# Tuning a minibinder against a Roadblock/LAMTOR2 domain

The surface this binder covers is an exposed β-strand edge and the sheet beside it, where valine and leucine side chains lie among several arginines. It belongs to a bacterial Roadblock/LAMTOR2 domain-containing protein. All structures and binding outcomes here come from prediction, not from experiment.

Target: MITDKKGEAAVSDIEQWANRITTSVDAQMAASVYYDEDSSTYVLRLAKGNRVLLFRLSEAQVQTREREEECEKTLRGKIKGLSS

Starting binder, 94 residues: SSEDIKERAEEIAKEYLKKAKGKDPEKAMSRLLHKIAKEANLDNEDIGPTLSLLIEGNKYTLTYLSSDGSKTIIFTFEWDGEGNVKLLSFKVKQ

Folding the sequences together gives this model.
């Protein structure tokens, strides 16, 4: 489980999780996270050079222990795609 | 049809981004990504982690993956943050 928190309160946990994985794959890439209240999703922002990739994880995805591996595979795929 | 999706997405983008003039372009395009999924009747129930936005200067690539992974829809827009947006390409992969 990435976080047991809800809404904005979970952003720090998700950002720490995302940065740990991102740095392990590409040290020149930065990850940040914010909460989109309108859609009840977390927006993950990966930046490398002048390229930025945004994608989303739902509250259910980040709060469900069984889905953490799915979330990590998704994030790793996005990191590799942006790393080119 | 693919042509209906393309036309609807262009209409949504053009209308929405005119209202977003002068606002944070990244946030505007991130919201547009979600808005197209809902209003162009893409498979929005399963587009969570499969929906992405790639930003390269003024070029924005919006990628949508169907729930079963068999279909990918890709829009590439050019937008300078002003009143007009241009669709550079539209691709459907199956």

The binder's first strand pairs with that edge, its Leu53 and Ile55 making backbone hydrogen bonds to target Leu54 and Val52. Its second helix lays Glu26, Ser30 and His34 against the neighboring surface. Substitutions always refer to the binder, and each round starts from the incumbent, the best design so far.

## Round 1: Glu26Val/Pro49Ser/Leu53Ile/Glu56Tyr

With these substitutions in place, the binder is predicted to underperform the starting design. Removing the two glutamates costs the salt bridges to target Arg45 and Arg51. The pose also changes, with binder Ile53 pairing to target Val52 instead of Leu54, so those charge pairs may help set the strand register.

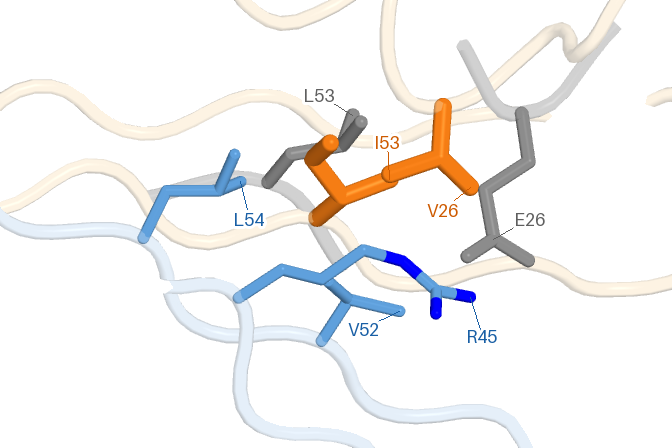
Leu53Ile and Glu26Val near target Arg45, Val52 and Leu54, with the old binder laid onto the new pose (old side chains gray, new orange, target blue). Here and below, any dashes link polar atoms that lie close in one sampled model; only those that persist from model to model count as bonds in the text.

## Round 2: His34Asn/Leu51Asp/Leu53Phe/Leu54Lys

This set is strongly unfavorable for predicted binding. Binder Asn34 loses the histidine's contact with target Ser39. Binder Lys54 still rests against target Leu53 but brings a positive charge close to target Arg51, a likely source of repulsion.

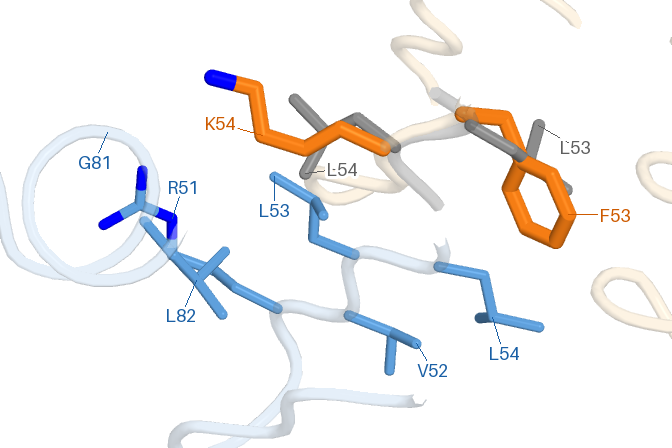
Leu54Lys and Leu53Phe beside target Arg51, Leu53, Leu54 and Leu82.

## Round 3: Lys27Arg/Leu51Phe/Ser52Arg/Leu53Phe

In this binder, the combination sharply reduces predicted binding. No reliable docking arrangement emerges, so there are no new contacts to read. Three consecutive larger side chains on the pairing strand may be too much to accommodate.

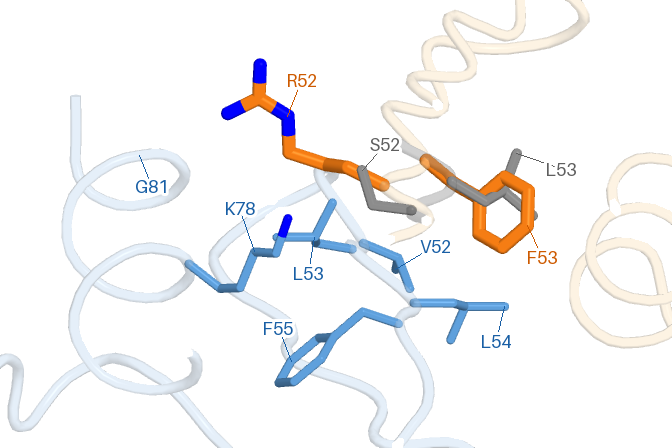
Leu53Phe and Ser52Arg laid onto the earlier design's pose, near target Leu54, Phe55 and Lys78.

## Round 4: Ser30Asn/His34Tyr/Pro49Leu

If we introduce this trio, we see tighter predicted binding, and it becomes the incumbent. Binder Asn30 keeps serine's backbone hydrogen bond to target Arg56, trades the other Arg56 bond for one to target Tyr34, and packs against target Leu54. The longer amide apparently offers both reach and polarity.

Binder Tyr34 and Leu49 retain their predecessors' contacts with target Ser39 and Gln61. Asn30 shows the clearest change, but the credit belongs to all three together.

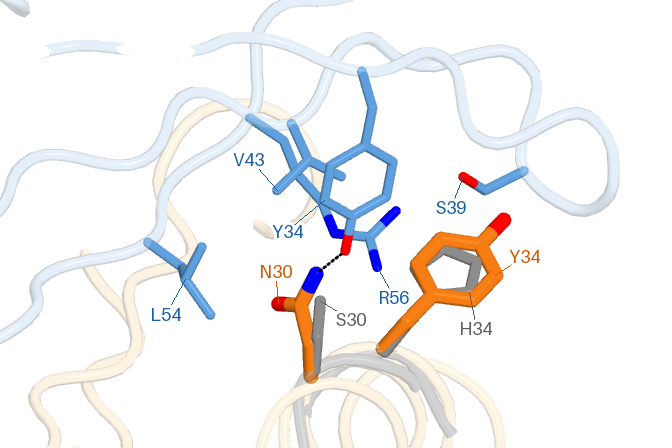
Ser30Asn and His34Tyr with target Tyr34, Ser39, Leu54 and Arg56.

## Round 5: Lys27Glu/Leu51Lys/Leu54Phe/Ile55Leu

Carrying these changes, the binder is predicted to fall far behind the incumbent. Binder Phe54 leans on target Arg51 and Leu82 instead of Leu53, while binder Leu55 preserves the strand pairing. Farther off, the hydrogen bond to target Arg56 and the contact with target Gln61 disappear, suggesting a disturbance that spreads along the interface.

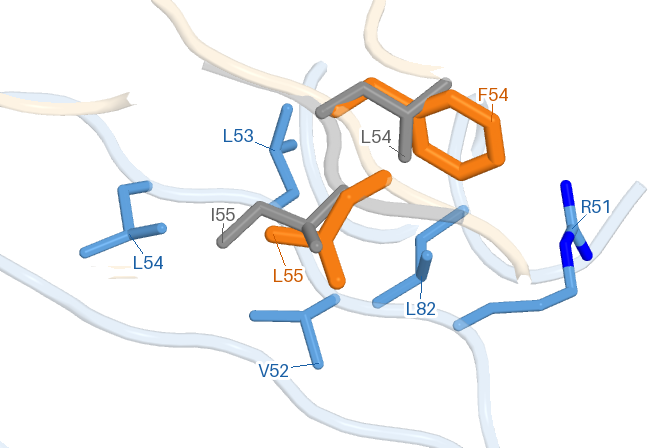
Ile55Leu and Leu54Phe against target Arg51, Val52, Leu53 and Leu82.

## Round 6: Glu26His/Lys27Trp/Arg31Val

These helix substitutions are unfavorable for modelled binding. Two salt bridges go, binder Glu26 to target Arg45 and binder Arg31 to target Asp38. Little replaces them: His26 only grazes the target, and Trp27 and Val31 find no lasting partner.

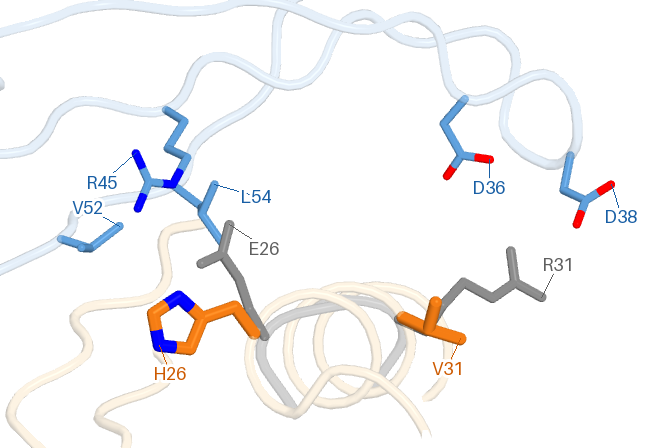
Glu26His and Arg31Val near target Asp36, Asp38 and Arg45.

## Round 7: Asn30Asp/Ser52Ile/Ile55Trp

Here the substitutions greatly reduce predicted binding. Binder Asp30 lacks both of the asparagine's hydrogen bonds, and Trp55 touches target Val52 without pairing to its backbone. The pose shifts, possibly to make room for the indole, and the salt bridge to target Asp38 breaks.

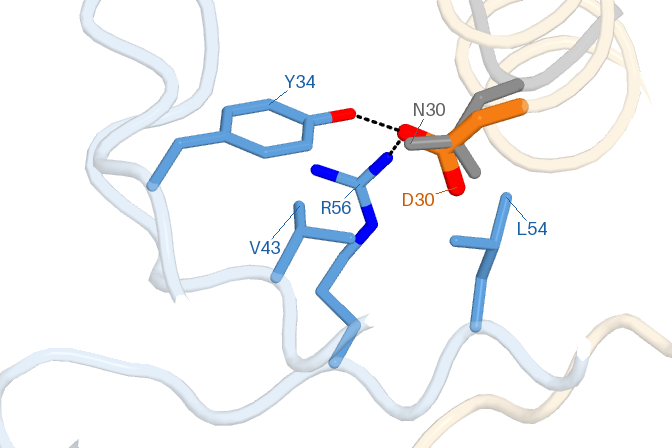
Asn30Asp among target Tyr34, Val43, Leu54 and Arg56.

## Round 8: Glu26Arg/Arg31Thr/Leu53Val/Ile55Val

Make these changes and the prediction is looser binding. Binder Arg26 faces target Arg45 with a like charge, and Thr31 gives up the bridge to target Asp38. Both new valines keep their backbone bonds, although Val53 no longer packs against target Leu54.

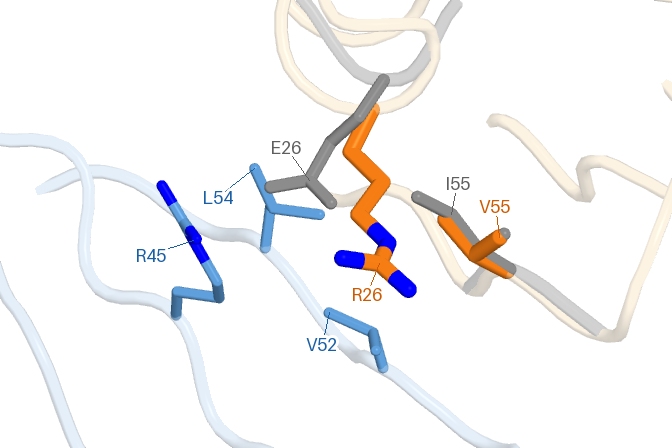
Ile55Val and Glu26Arg with target Arg45, Val52 and Leu54.

## Round 9: Glu26Tyr/Asn30Tyr/Leu51Met

With this set installed, the binder is predicted to trail the incumbent by a wide margin. Binder Tyr26 settles on target Val52, and Tyr30 on target Val43, Leu54 and Phe55. That packing seems a poor exchange for the glutamate's salt bridge and the asparagine's hydrogen bonds.

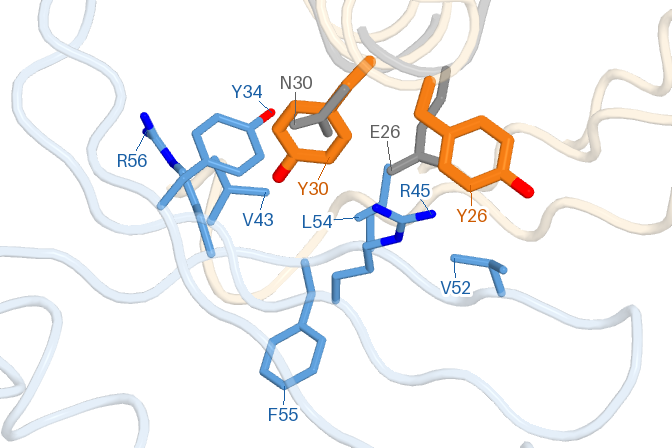
Asn30Tyr and Glu26Tyr near target Val43, Arg45, Val52 and Leu54.

## Round 10: Glu26Leu/Leu53Phe/Glu56Asp

This combination is highly unfavorable for computed binding. The binder cannot be placed with confidence, so any explanation is tentative. The partners of target Arg45 and Arg51 change at once, and a ring replaces the leucine that lay against target Leu54.

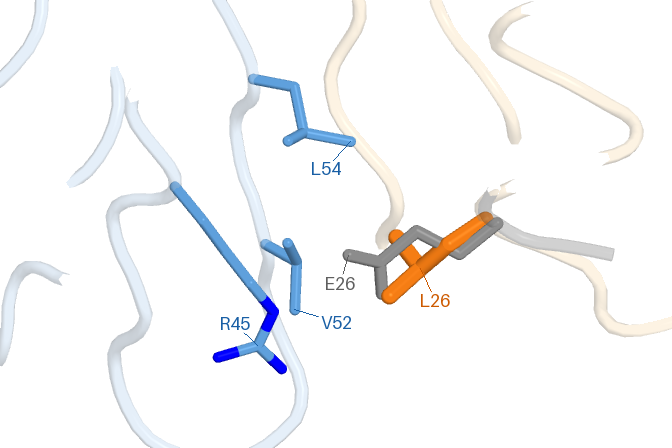
Glu26Leu with target Arg45, Val52 and Leu54.

## Round 11: Arg31Val/Leu49Pro/Leu51Ala/Leu53Phe

In this background, the four substitutions cut predicted binding steeply. Binder Val31 drops the bridge to target Asp38, and Pro49 merely brushes target Gln61. Binder Phe53 stays paired, yet the unchanged Asn30 loses its hydrogen bonds and packing, perhaps because the helix is nudged away.

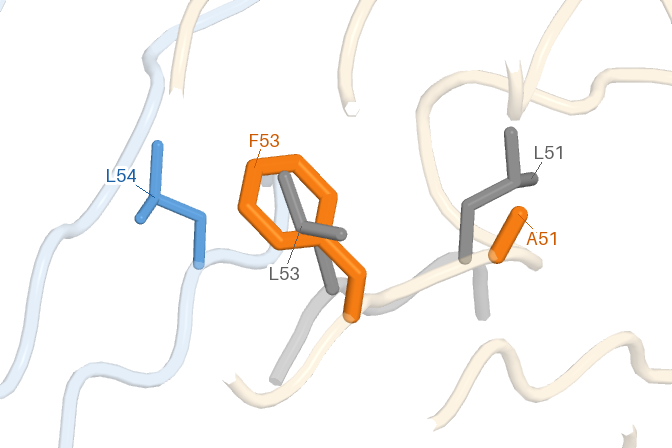
Leu53Phe and Leu51Ala beside target Leu54.

## Round 12: Tyr34Phe/Leu54Arg/Ile55Leu

If we make these substitutions, we can expect much looser binding. Binder Phe34 and Leu55 keep the existing contacts, which points suspicion at Arg54. It abandons the packing against target Leu53 and, like the earlier lysine, puts positive charge near target Arg51.

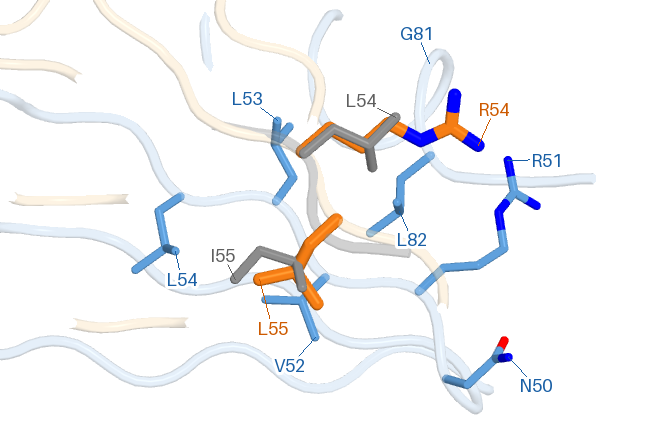
Leu54Arg and Ile55Leu near target Arg51, Val52 and Leu53.

## Round 13: Glu26Asp/Asn30Leu/Leu53Ile

With these three in place, the binder underperforms the incumbent in the prediction. Binder Asp26 still bridges to target Arg45, but Leu30 offers only packing where asparagine made hydrogen bonds. Binder Ile53 keeps just its backbone bond to target Leu54, and contacts with target Ser39 and Gln61 fall away.

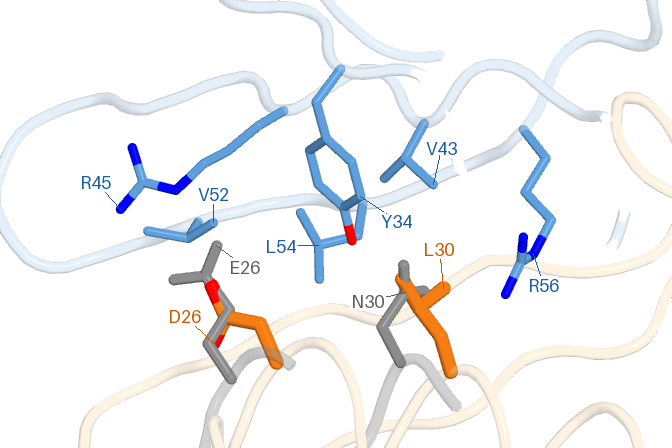
Asn30Leu and Glu26Asp with target Tyr34, Arg45, Leu54 and Arg56.

## Round 14: Asn30Ser/Arg31Asp/Leu53Ala/Thr63Ser

This set is unfavorable for predicted binding. Binder Ser30 and Ala53 both lose packing against target Leu54. Binder Asp31 exchanges the bridge to target Asp38 for one to Arg56, but sits near the target's like-charged Asp36. A new hydrogen bond from binder Ser63, on the second strand, to target Lys78 evidently does not compensate.

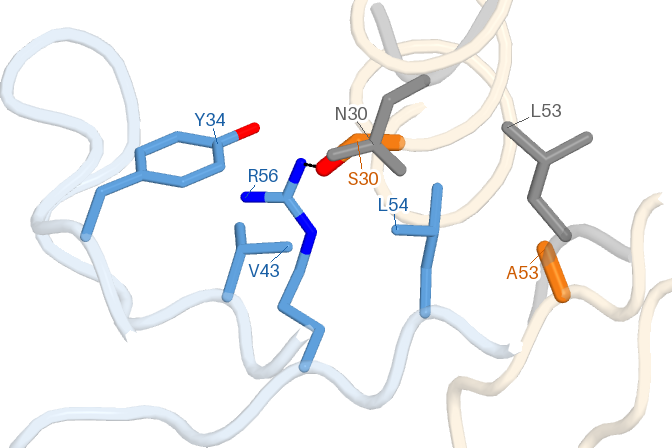
Asn30Ser and Leu53Ala near target Tyr34, Leu54 and Arg56.

## Round 15: Glu26Asp/Arg31Tyr/Ser52Thr/Leu54Glu

Together these substitutions severely reduce modelled binding. No trustworthy complex results, so contacts cannot explain the drop. Removing the partner of target Asp38 and placing a charge beside target Leu53 are both plausible costs.

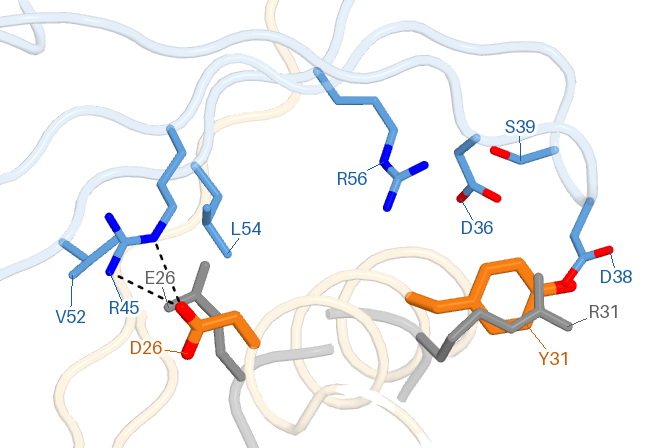
Glu26Asp and Arg31Tyr with target Asp38, Arg45 and Arg56.

## Round 16: Ser2Asp/Asp46Glu/Thr50His/Ile55Val

Introduce this set and predicted binding tightens, giving a new incumbent. Binder Val55 holds target Val52 as isoleucine did, while Asp2 in the first helix and the loop residues Glu46 and His50 make no persistent target contact.

The gains appear elsewhere: binder Lys27 now packs against target Tyr34, and Leu49 extends to target Leu57 and Ser58. The loop may be seated better, but the contacts do not reveal which substitution is responsible.

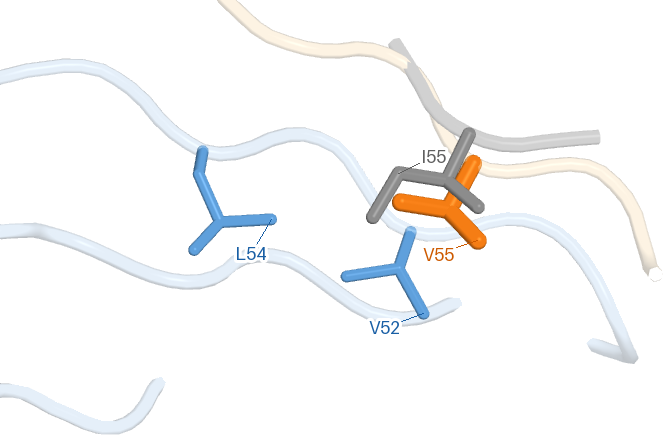
Ile55Val beside target Val52 and Leu54.

## Round 17: Asn30Ser/Leu51His/Val55Ile/Ile73Tyr

So modified, the binder is predicted to underperform the incumbent. Binder Ser30 hydrogen-bonds to target Arg56 but surrenders target Tyr34 and Leu54, and binder Leu49 loses target Ser58. On the binder's strands, His51 only skims the target, Ile55 keeps valine's contacts, and Tyr73 makes no stable contact.

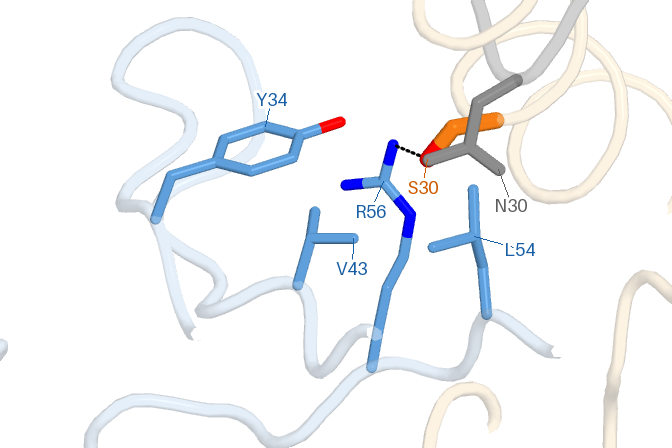
Asn30Ser among target Tyr34, Val43, Leu54 and Arg56.

## The resulting design

The best design is that of round 16, combining Ser30Asn/His34Tyr/Pro49Leu with Ser2Asp/Asp46Glu/Thr50His/Ile55Val. It is predicted to bind far better than the start, with a confidently modelled interface.

Final binder: SDEDIKERAEEIAKEYLKKAKGKDPEKAMNRLLYKIAKEANLDNEEIGLHLSLLVEGNKYTLTYLSSDGSKTIIFTFEWDGEGNVKLLSFKVKQ

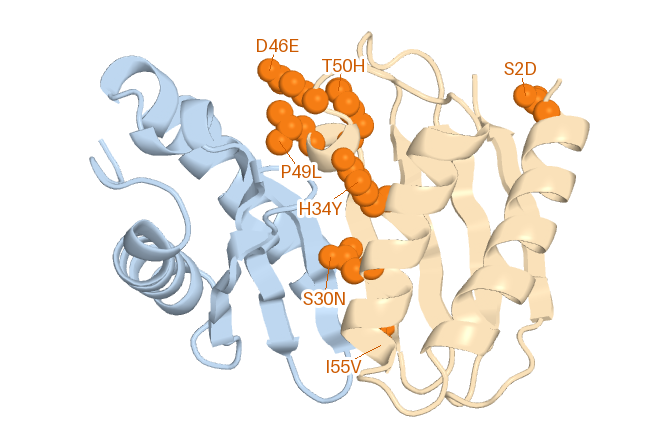
The whole final complex, target pale blue and binder pale orange, with side chains that differ from the start as orange spheres.

## What this target wants from a binder

Because substitutions always come in groups here, preferences at single positions are inferences.

On the strand, the predictions favor backbone pairing supported by aliphatic side chains: binder Leu53 against target Leu54, and Val55 (or isoleucine) against target Val52. Every variant that puts phenylalanine at binder position 53 or replaces binder Leu54 fares far worse.

Around that core, they favor binder Glu26 and Glu56 opposite target Arg45 and Arg51, and an asparagine at 30 that both hydrogen-bonds to target Tyr34 and packs against target Leu54. Binder Lys27, Tyr34 and Leu49 add packing against target Tyr34, Ser39 and the stretch from Arg56 to Gln61, respectively. Binder Arg31, which can bridge to target Asp38, also looks worth keeping.

The predictions argue against positive charge at binder positions 26 and 54, bulky rings on the pairing strand, and trading the helix's polar contacts for packing alone.